# A minibinder for a bdelloid Rossmann-fold protein

The target was a PRISE-like Rossmann-fold domain-containing protein from Bdelloidea.

Target sequence: MSVSASSTTNVACVWGANGISGIGMIDTLIEQSYSEFSKIICISRRPMQINLTDDRIHFISIDVMEASVDDIVDELIKADGRTITHMFHYAYISKMDETEQDRVNKALLQKALDATAKIAGENVKCVSLQTGYKYYGVHKGPQHMAAQPFVEDAPRHEGVNFYYTQEDLIKEYAQKNKWNYTITRPNLIIGVSKGNFMNFAVSLAIYASVQKEKGEPLIFPGHELAWNIVLDHSSSLNNARFQLWAATNDHTANEIFNIHDGDKVQFRILWPKFEKYFGFAHHEQKFSENKMAPQLVLFEYMKQNRAIWDGVVQRHNLDQGSFDYATWMFSNFLLNVPYNTEGDLSKARKYGWTTTVDTADAYIQCFDRLKQMKVIP

Starting binder: RRFDFDDDDELELFLEFFFMFLSQFPDLLEHFDETGDPDEANNALKYFLEYLKKFLEYFKEEIE

Modelled complex:
Amino acid sequence: MSVSASSTTNVACVWGANGISGIGMIDTLIEQSYSEFSKIICISRRPMQINLTDDRIHFISIDVMEASVDDIVDELIKADGRTITHMFHYAYISKMDETEQDRVNKALLQKALDATAKIAGENVKCVSLQTGYKYYGVHKGPQHMAAQPFVEDAPRHEGVNFYYTQEDLIKEYAQKNKWNYTITRPNLIIGVSKGNFMNFAVSLAIYASVQKEKGEPLIFPGHELAWNIVLDHSSSLNNARFQLWAATNDHTANEIFNIHDGDKVQFRILWPKFEKYFGFAHHEQKFSENKMAPQLVLFEYMKQNRAIWDGVVQRHNLDQGSFDYATWMFSNFLLNVPYNTEGDLSKARKYGWTTTVDTADAYIQCFDRLKQMKVIP
Amino acid sequence: RRFDFDDDDELELFLEFFFMFLSQFPDLLEHFDETGDPDEANNALKYFLEYLKKFLEYFKEEIE
């Protein structure tokens, strides 16, 4: 005799649990009372990478793409998966080719939805999908992206976009299975993880540590246009709190929301706060006359200075895998975006979400956690 | 060895951002041309070619 699907408590299932967003949701679920959420079922290809301590956590290591739906269901049964009430999907597979990216990420979501339907059926209250500003075509450049600020009902751009496929798929499954859905569209996500492919905060923290070791100023590792543009940030903890709120309220059911921290964020505003946090003297950036000429090219710079970082790791007894937690190519791309990316948050505000996060504080919180994890000194 | 990456997923991520960089560039040039700042378009082309060279050199070393 276990708590049935119709019990008064909820059970969360988090797909992509080792990533920045999955960890943010687990952190958020840990904050909930046991009477609100009694179980946190976590699914990732690799074992749990960050030691998250709570007796509600059931961690399943399975390669969803290699496993059959029945294999996935068998693993969920071991975690009492018939009780699942809420599904949160963050899992993602990077592909160079957009058509292949669409195919594999559709399959990934479809297997998760098929397994959820088979194991929990009508017990499921809500399926939650995180997509992102790629929906608005930010990857295509300013002539082909939606008009800013991005609004949720903006028309889709032409061509393949795996978020379009995912959003269509989750709506189809919700209708067929009589579930509620929610969809959230963040931009730059910051948080901590060891297994995320898009890990900007750790990249900055390691870069700052190298500059400190070399006795160099904290030079902005991008160009002047990127220094000055507005770049929406969507901190992983704020995203998760929003997504839990959206997934557990009747009035937010079957809605699509932009989500970001709510402040106006530019690297020129953030950078003095990073200087202060890491103990640098203020440095006036000396951009070239070409506003798209970066002051340094981060992925190249960090490769060239790898030995300096290895020395920092040894002297401070840091995690020897720390350099590989950074995503240097992704981070270099972000430091050289020459156009604004701003979403309209008015819908979320209209529906009652009033939170605004100070993005600088969110970065600092990430840096503090990275210190605690021995990723940086 | 051939790669410093742990598996094929890391190589795919590396290449995803390389091709994203390539795909945005013509659009960015058109954007600056339409805003009437030809110096920015010229500068963008110049540094696109420098970035491309550095990116290809980095990629070559990662696969060796």

All structures and effects on binding were predicted by computer rather than measured.

## The two binder helices

The first mutant was E12D+F25I+E30K+Y47W. Binder E12 had touched target K95 and hydrogen-bonded to the M96 backbone, while binder F25 had no stable partner. Binder E30 had rested on target Q143, and binder Y47 had grazed target M292 and A293. The mutant gave a predicted gain in affinity and became the baseline.

D12 formed a salt bridge with target K95 and a backbone hydrogen bond with S94. I25 stayed free, and K30 still met target Q143. W47 spread across target M292, A293, P294 and V297. Its larger ring plausibly covered this loop better, although the four changes were not separated.

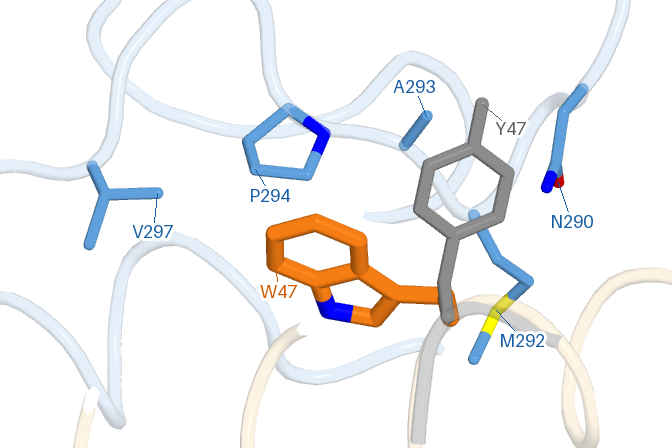
Binder change Y47W, with the old side chain gray, the new one orange, and target M292, A293, P294 and V297 blue. Here and below, any dashes link polar atoms that lie close in one sampled model; the discussion ignores those that don't recur across predictions.

K30S+F55Y altered the binder lysine beside target Q143 and a phenylalanine lying against target F299 and M329. Per the model, it probably impaired recognition, and the baseline stood. The binder could not be placed reliably, so no contacts explained the loss.

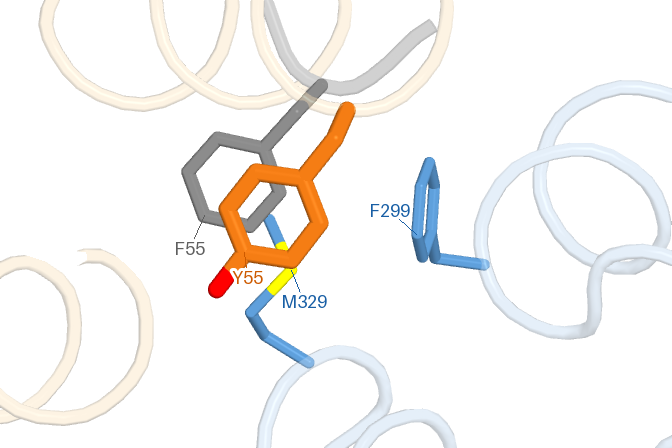
Binder change F55Y beside target F299 and M329.

In D6I+L13V, the old aspartate had no lasting contact, while the leucine had touched target S94 and F197. Computed affinity improved, and both changes were kept. I6 remained free, V13 retained only target F197, and binder D12 lost its two polar bonds. Binder Y58 and E62 gained contacts with target K303, but this mixed picture offered no clear explanation.

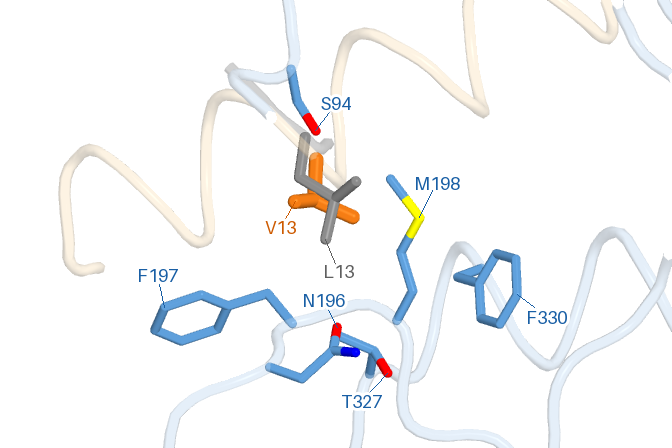
Binder change L13V near target S94, F197 and T327.

F17M+D27G replaced a ring nestled among target M198, M329, F330 and F333, and an aspartate hydrogen-bonded to target Q143 and H144. When the pair was introduced, much looser binding was predicted, and it was discarded. M17 no longer reached target M198, and G27 merely brushed target Q143. Reduced packing, lost hydrogen bonds or glycine's tendency to loosen helices could each have contributed.

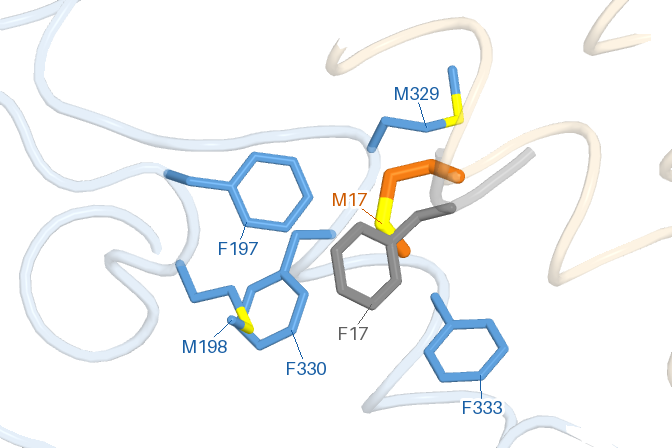
Binder change F17M among target M198, M329, F330 and F333.

Next came D7E+E10R+F18Y+F19Q. Binder D7 had paired with target R46, and binder E10 had lain near the like-charged target D324. Binder F18 had skimmed target M329, and binder F19 had covered target M96. Together these changes in the binding region disfavored modelled binding, and none was retained.

R10 formed a salt bridge with target D324, and Q19 still met target M96, but E7 and Y18 had no stable partners. The lost ion pair or the more polar groups near the target's methionines may have outweighed the new bridge.

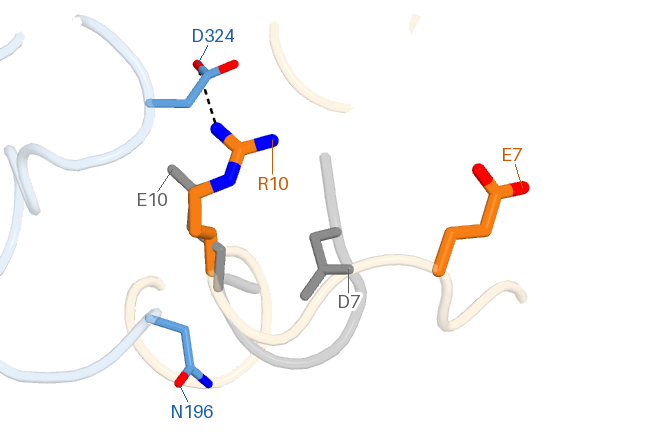
Binder changes D7E+E10R with target N196 and D324, the old binder overlaid on the new pose.

## Nonpolar contacts along the first helix

L28M changed a binder leucine seated against target P142, P338 and Y339. Taken on its own, it appeared to disfavor predicted binding strongly, so leucine stayed. No dependable structure emerged. Leucine's compact, branched shape may have fitted between these rings better than flexible methionine.

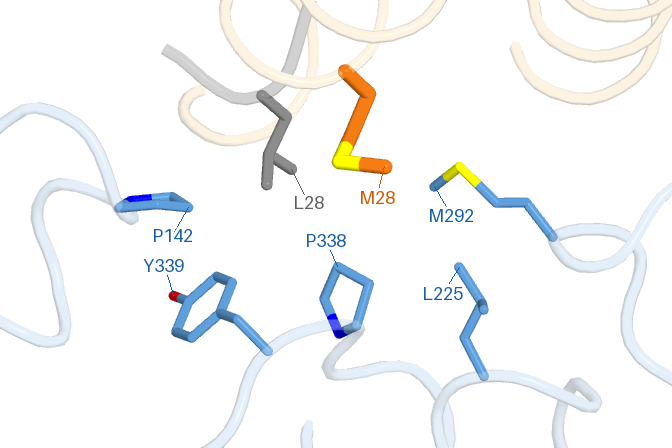
Binder change L28M near target P142, P338 and Y339.

F14M replaced a binder ring that leaned on target M329. The result was a gain in predicted affinity and a new baseline. M14 touched the same target residue, so the contacts alone did not explain the gain. A pliable chain perhaps settled against it more comfortably.

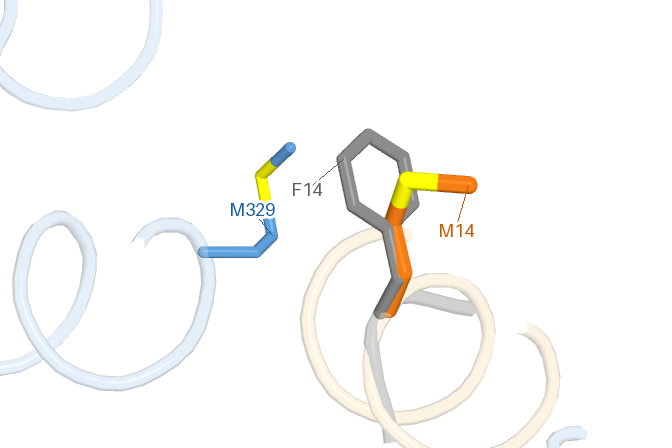
Binder change F14M beside target M329.

## The near end of the first helix

D12Q removed a binder carboxylate that, in this baseline, touched target S94 and again formed a salt bridge with K95. According to the model, recognition probably suffered, and aspartate was kept. Q12 lay against target K95 and hydrogen-bonded to the M96 backbone, while binder E16 lost its packing against target S94 and K95. The neutral amide apparently could not make up for the lost charge pairing.

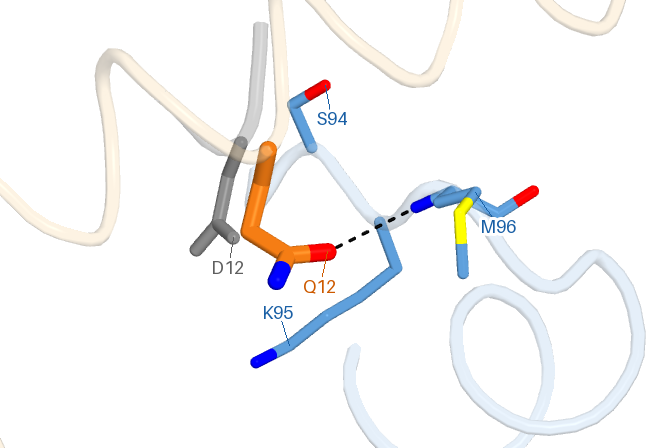
Binder change D12Q with target S94, K95 and M96.

M14V+E16D shortened two binder side chains. The methionine had touched target M329, while the glutamate had hydrogen-bonded to target Y92, S94 and Q101 and paired with K134. Computed affinity worsened, leaving the baseline unchanged. V14 still met target M329, but of those polar bonds D16 kept only the one to target S94. Aspartate was probably too short to span the network, though valine may have shared the blame.

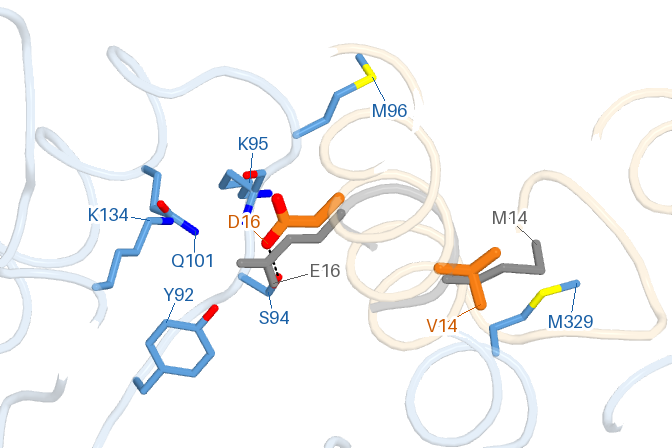
Binder changes M14V+E16D with target Y92, S94, Q101, K134 and M329.

In E10R+F21S, the glutamate had no stable contact by this stage, and the phenylalanine had rested on target F333. Introducing both led to tighter predicted binding, and they were carried forward.

R10 lay along target N196 and D324 and hydrogen-bonded to the latter's backbone. S21 scarcely reached target F333, and binder D7 lost its bridge to target R46. A positive side chain plausibly suited the neighboring aspartate. However, E10R had also appeared in a rejected mutant and was never tested alone, so its share remained uncertain.

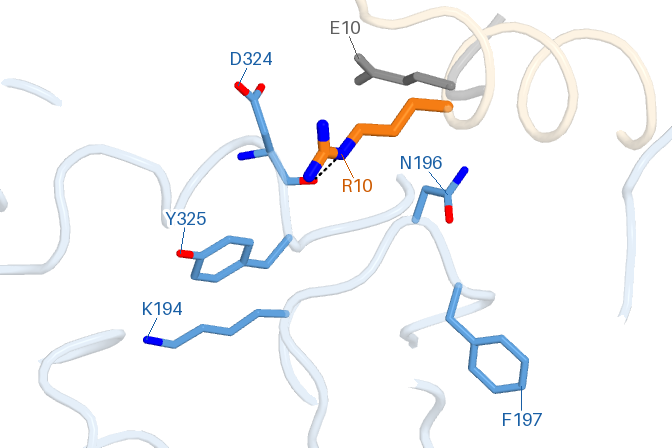
Binder change E10R near target N196 and D324.

F18Y added a hydroxyl to a binder ring that only grazed target M329. At this edge of the binding region, the change disfavored modelled binding and was dropped. Y18 made the same faint contact, leaving the cause unclear. The result suggested that F18Y had also burdened D7E+E10R+F18Y+F19Q.

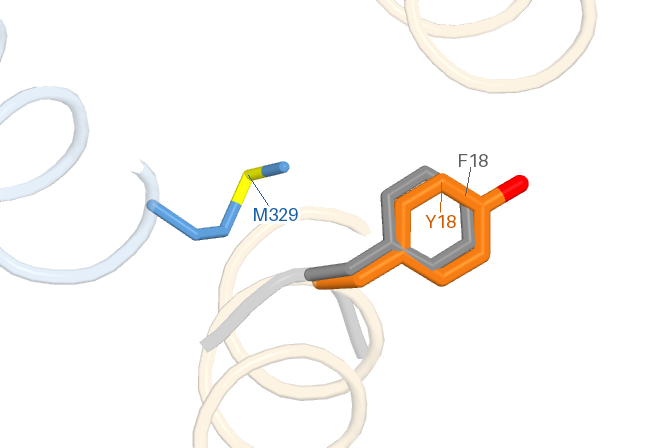
Binder change F18Y beside target M329.

## Around target P142 and P338

L28F+E61Q replaced the binder leucine against target P142, P338 and Y339, and a glutamate paired with target K303. Taken together, the changes appeared to disfavor predicted binding sharply, and neither was kept. F28 retained leucine's partners, but binder F32 lost target L225, and Q61 touched target K303 without a salt bridge. Crowding by the ring, the lost charge or both may have been responsible.

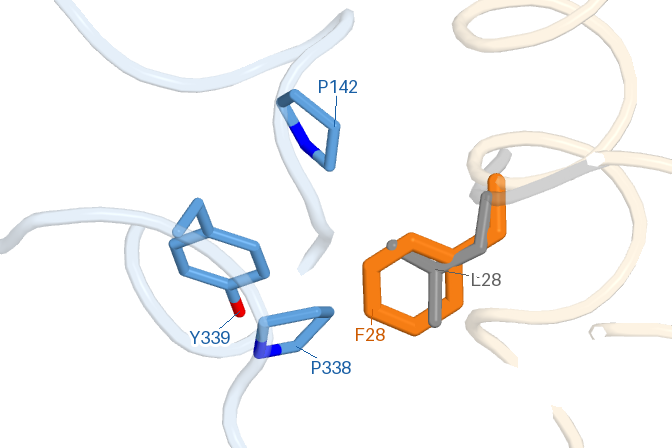
Binder change L28F with target P142, P338 and Y339.

In Q24I+D27Q+A44R+Y51M, the old glutamine had hydrogen-bonded to target Y339 and the backbones of V138 and H139, and the aspartate to target Q143 and H144. The alanine had touched target M292, and the tyrosine target F299. The mutant showed a large loss of predicted affinity and was set aside.

I24 and Q27 merely touched target P338 and P142, respectively, and binder L28 lost its packing. R44 and M51 kept the old partners, with M51 adding target V297. The vanished hydrogen bonds and dislodged leucine seemed the likeliest causes.

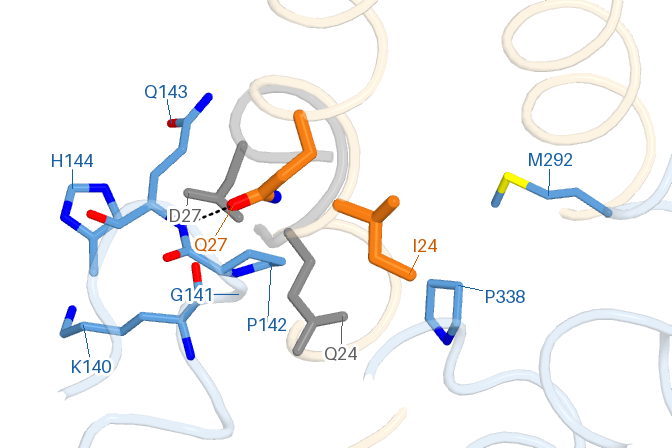
Binder changes Q24I+D27Q near target P142, Q143, H144 and P338.

L28M+K60E again altered the leucine against target P142, P338 and Y339, along with a binder lysine that had no stable partner. Per the model, recognition was probably severely impaired, and the baseline held. M28 kept the same neighbors and E60 stayed free, but binder Q24 and D27 lost hydrogen bonds to target H139 and H144, respectively. Since L28M alone had also fared poorly, methionine was the likelier cause.

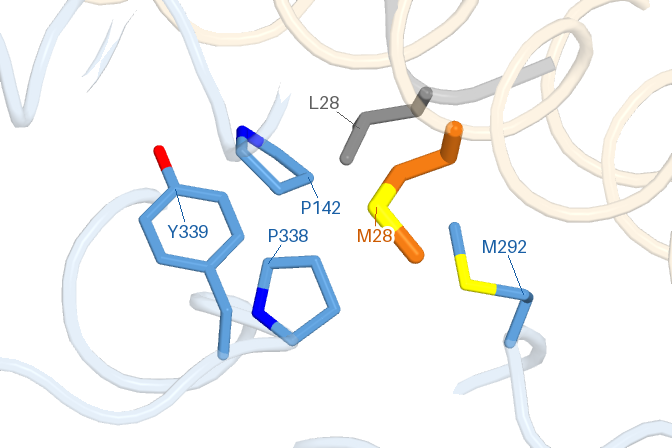
Binder change L28M among target P142, M292, P338 and Y339.

## The whole interface

The best design carried D6I+E10R+D12's parent change E12D+L13V+F14M+F21S+F25I+E30K+Y47W, and was predicted to bind far better than the starting binder, with a confidently modelled interface.

Final binder: RRFDFIDDDRLDVMLEFFFMSLSQIPDLLKHFDETGDPDEANNALKWFLEYLKKFLEYFKEEIE

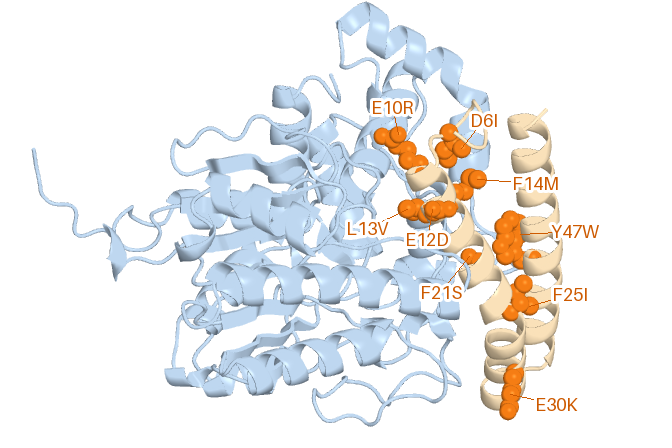
The final complex, with the target pale blue, the binder pale orange and the changed side chains as orange spheres.

The predictions favored a first helix combining nonpolar packing with polar anchors. Changes made alone supported leucine over methionine at binder position 28, methionine over phenylalanine at 14, aspartate over glutamine at 12, and phenylalanine over tyrosine at 18.

Combined changes suggested, less firmly, an aromatic ring at binder position 17, glutamate's reach at 16, and hydrogen bonds from Q24 and D27 to the target's V138–H144 segment. The favored binder also placed R10 beside target D324, a broad W47 over target M292–V297, F55 against target M329, and acidic E61 and E62 beside target K303. Above all, the predictions argued against replacing binder L28 with methionine or a bulky ring, and against combinations that stripped the neighboring hydrogen bonds.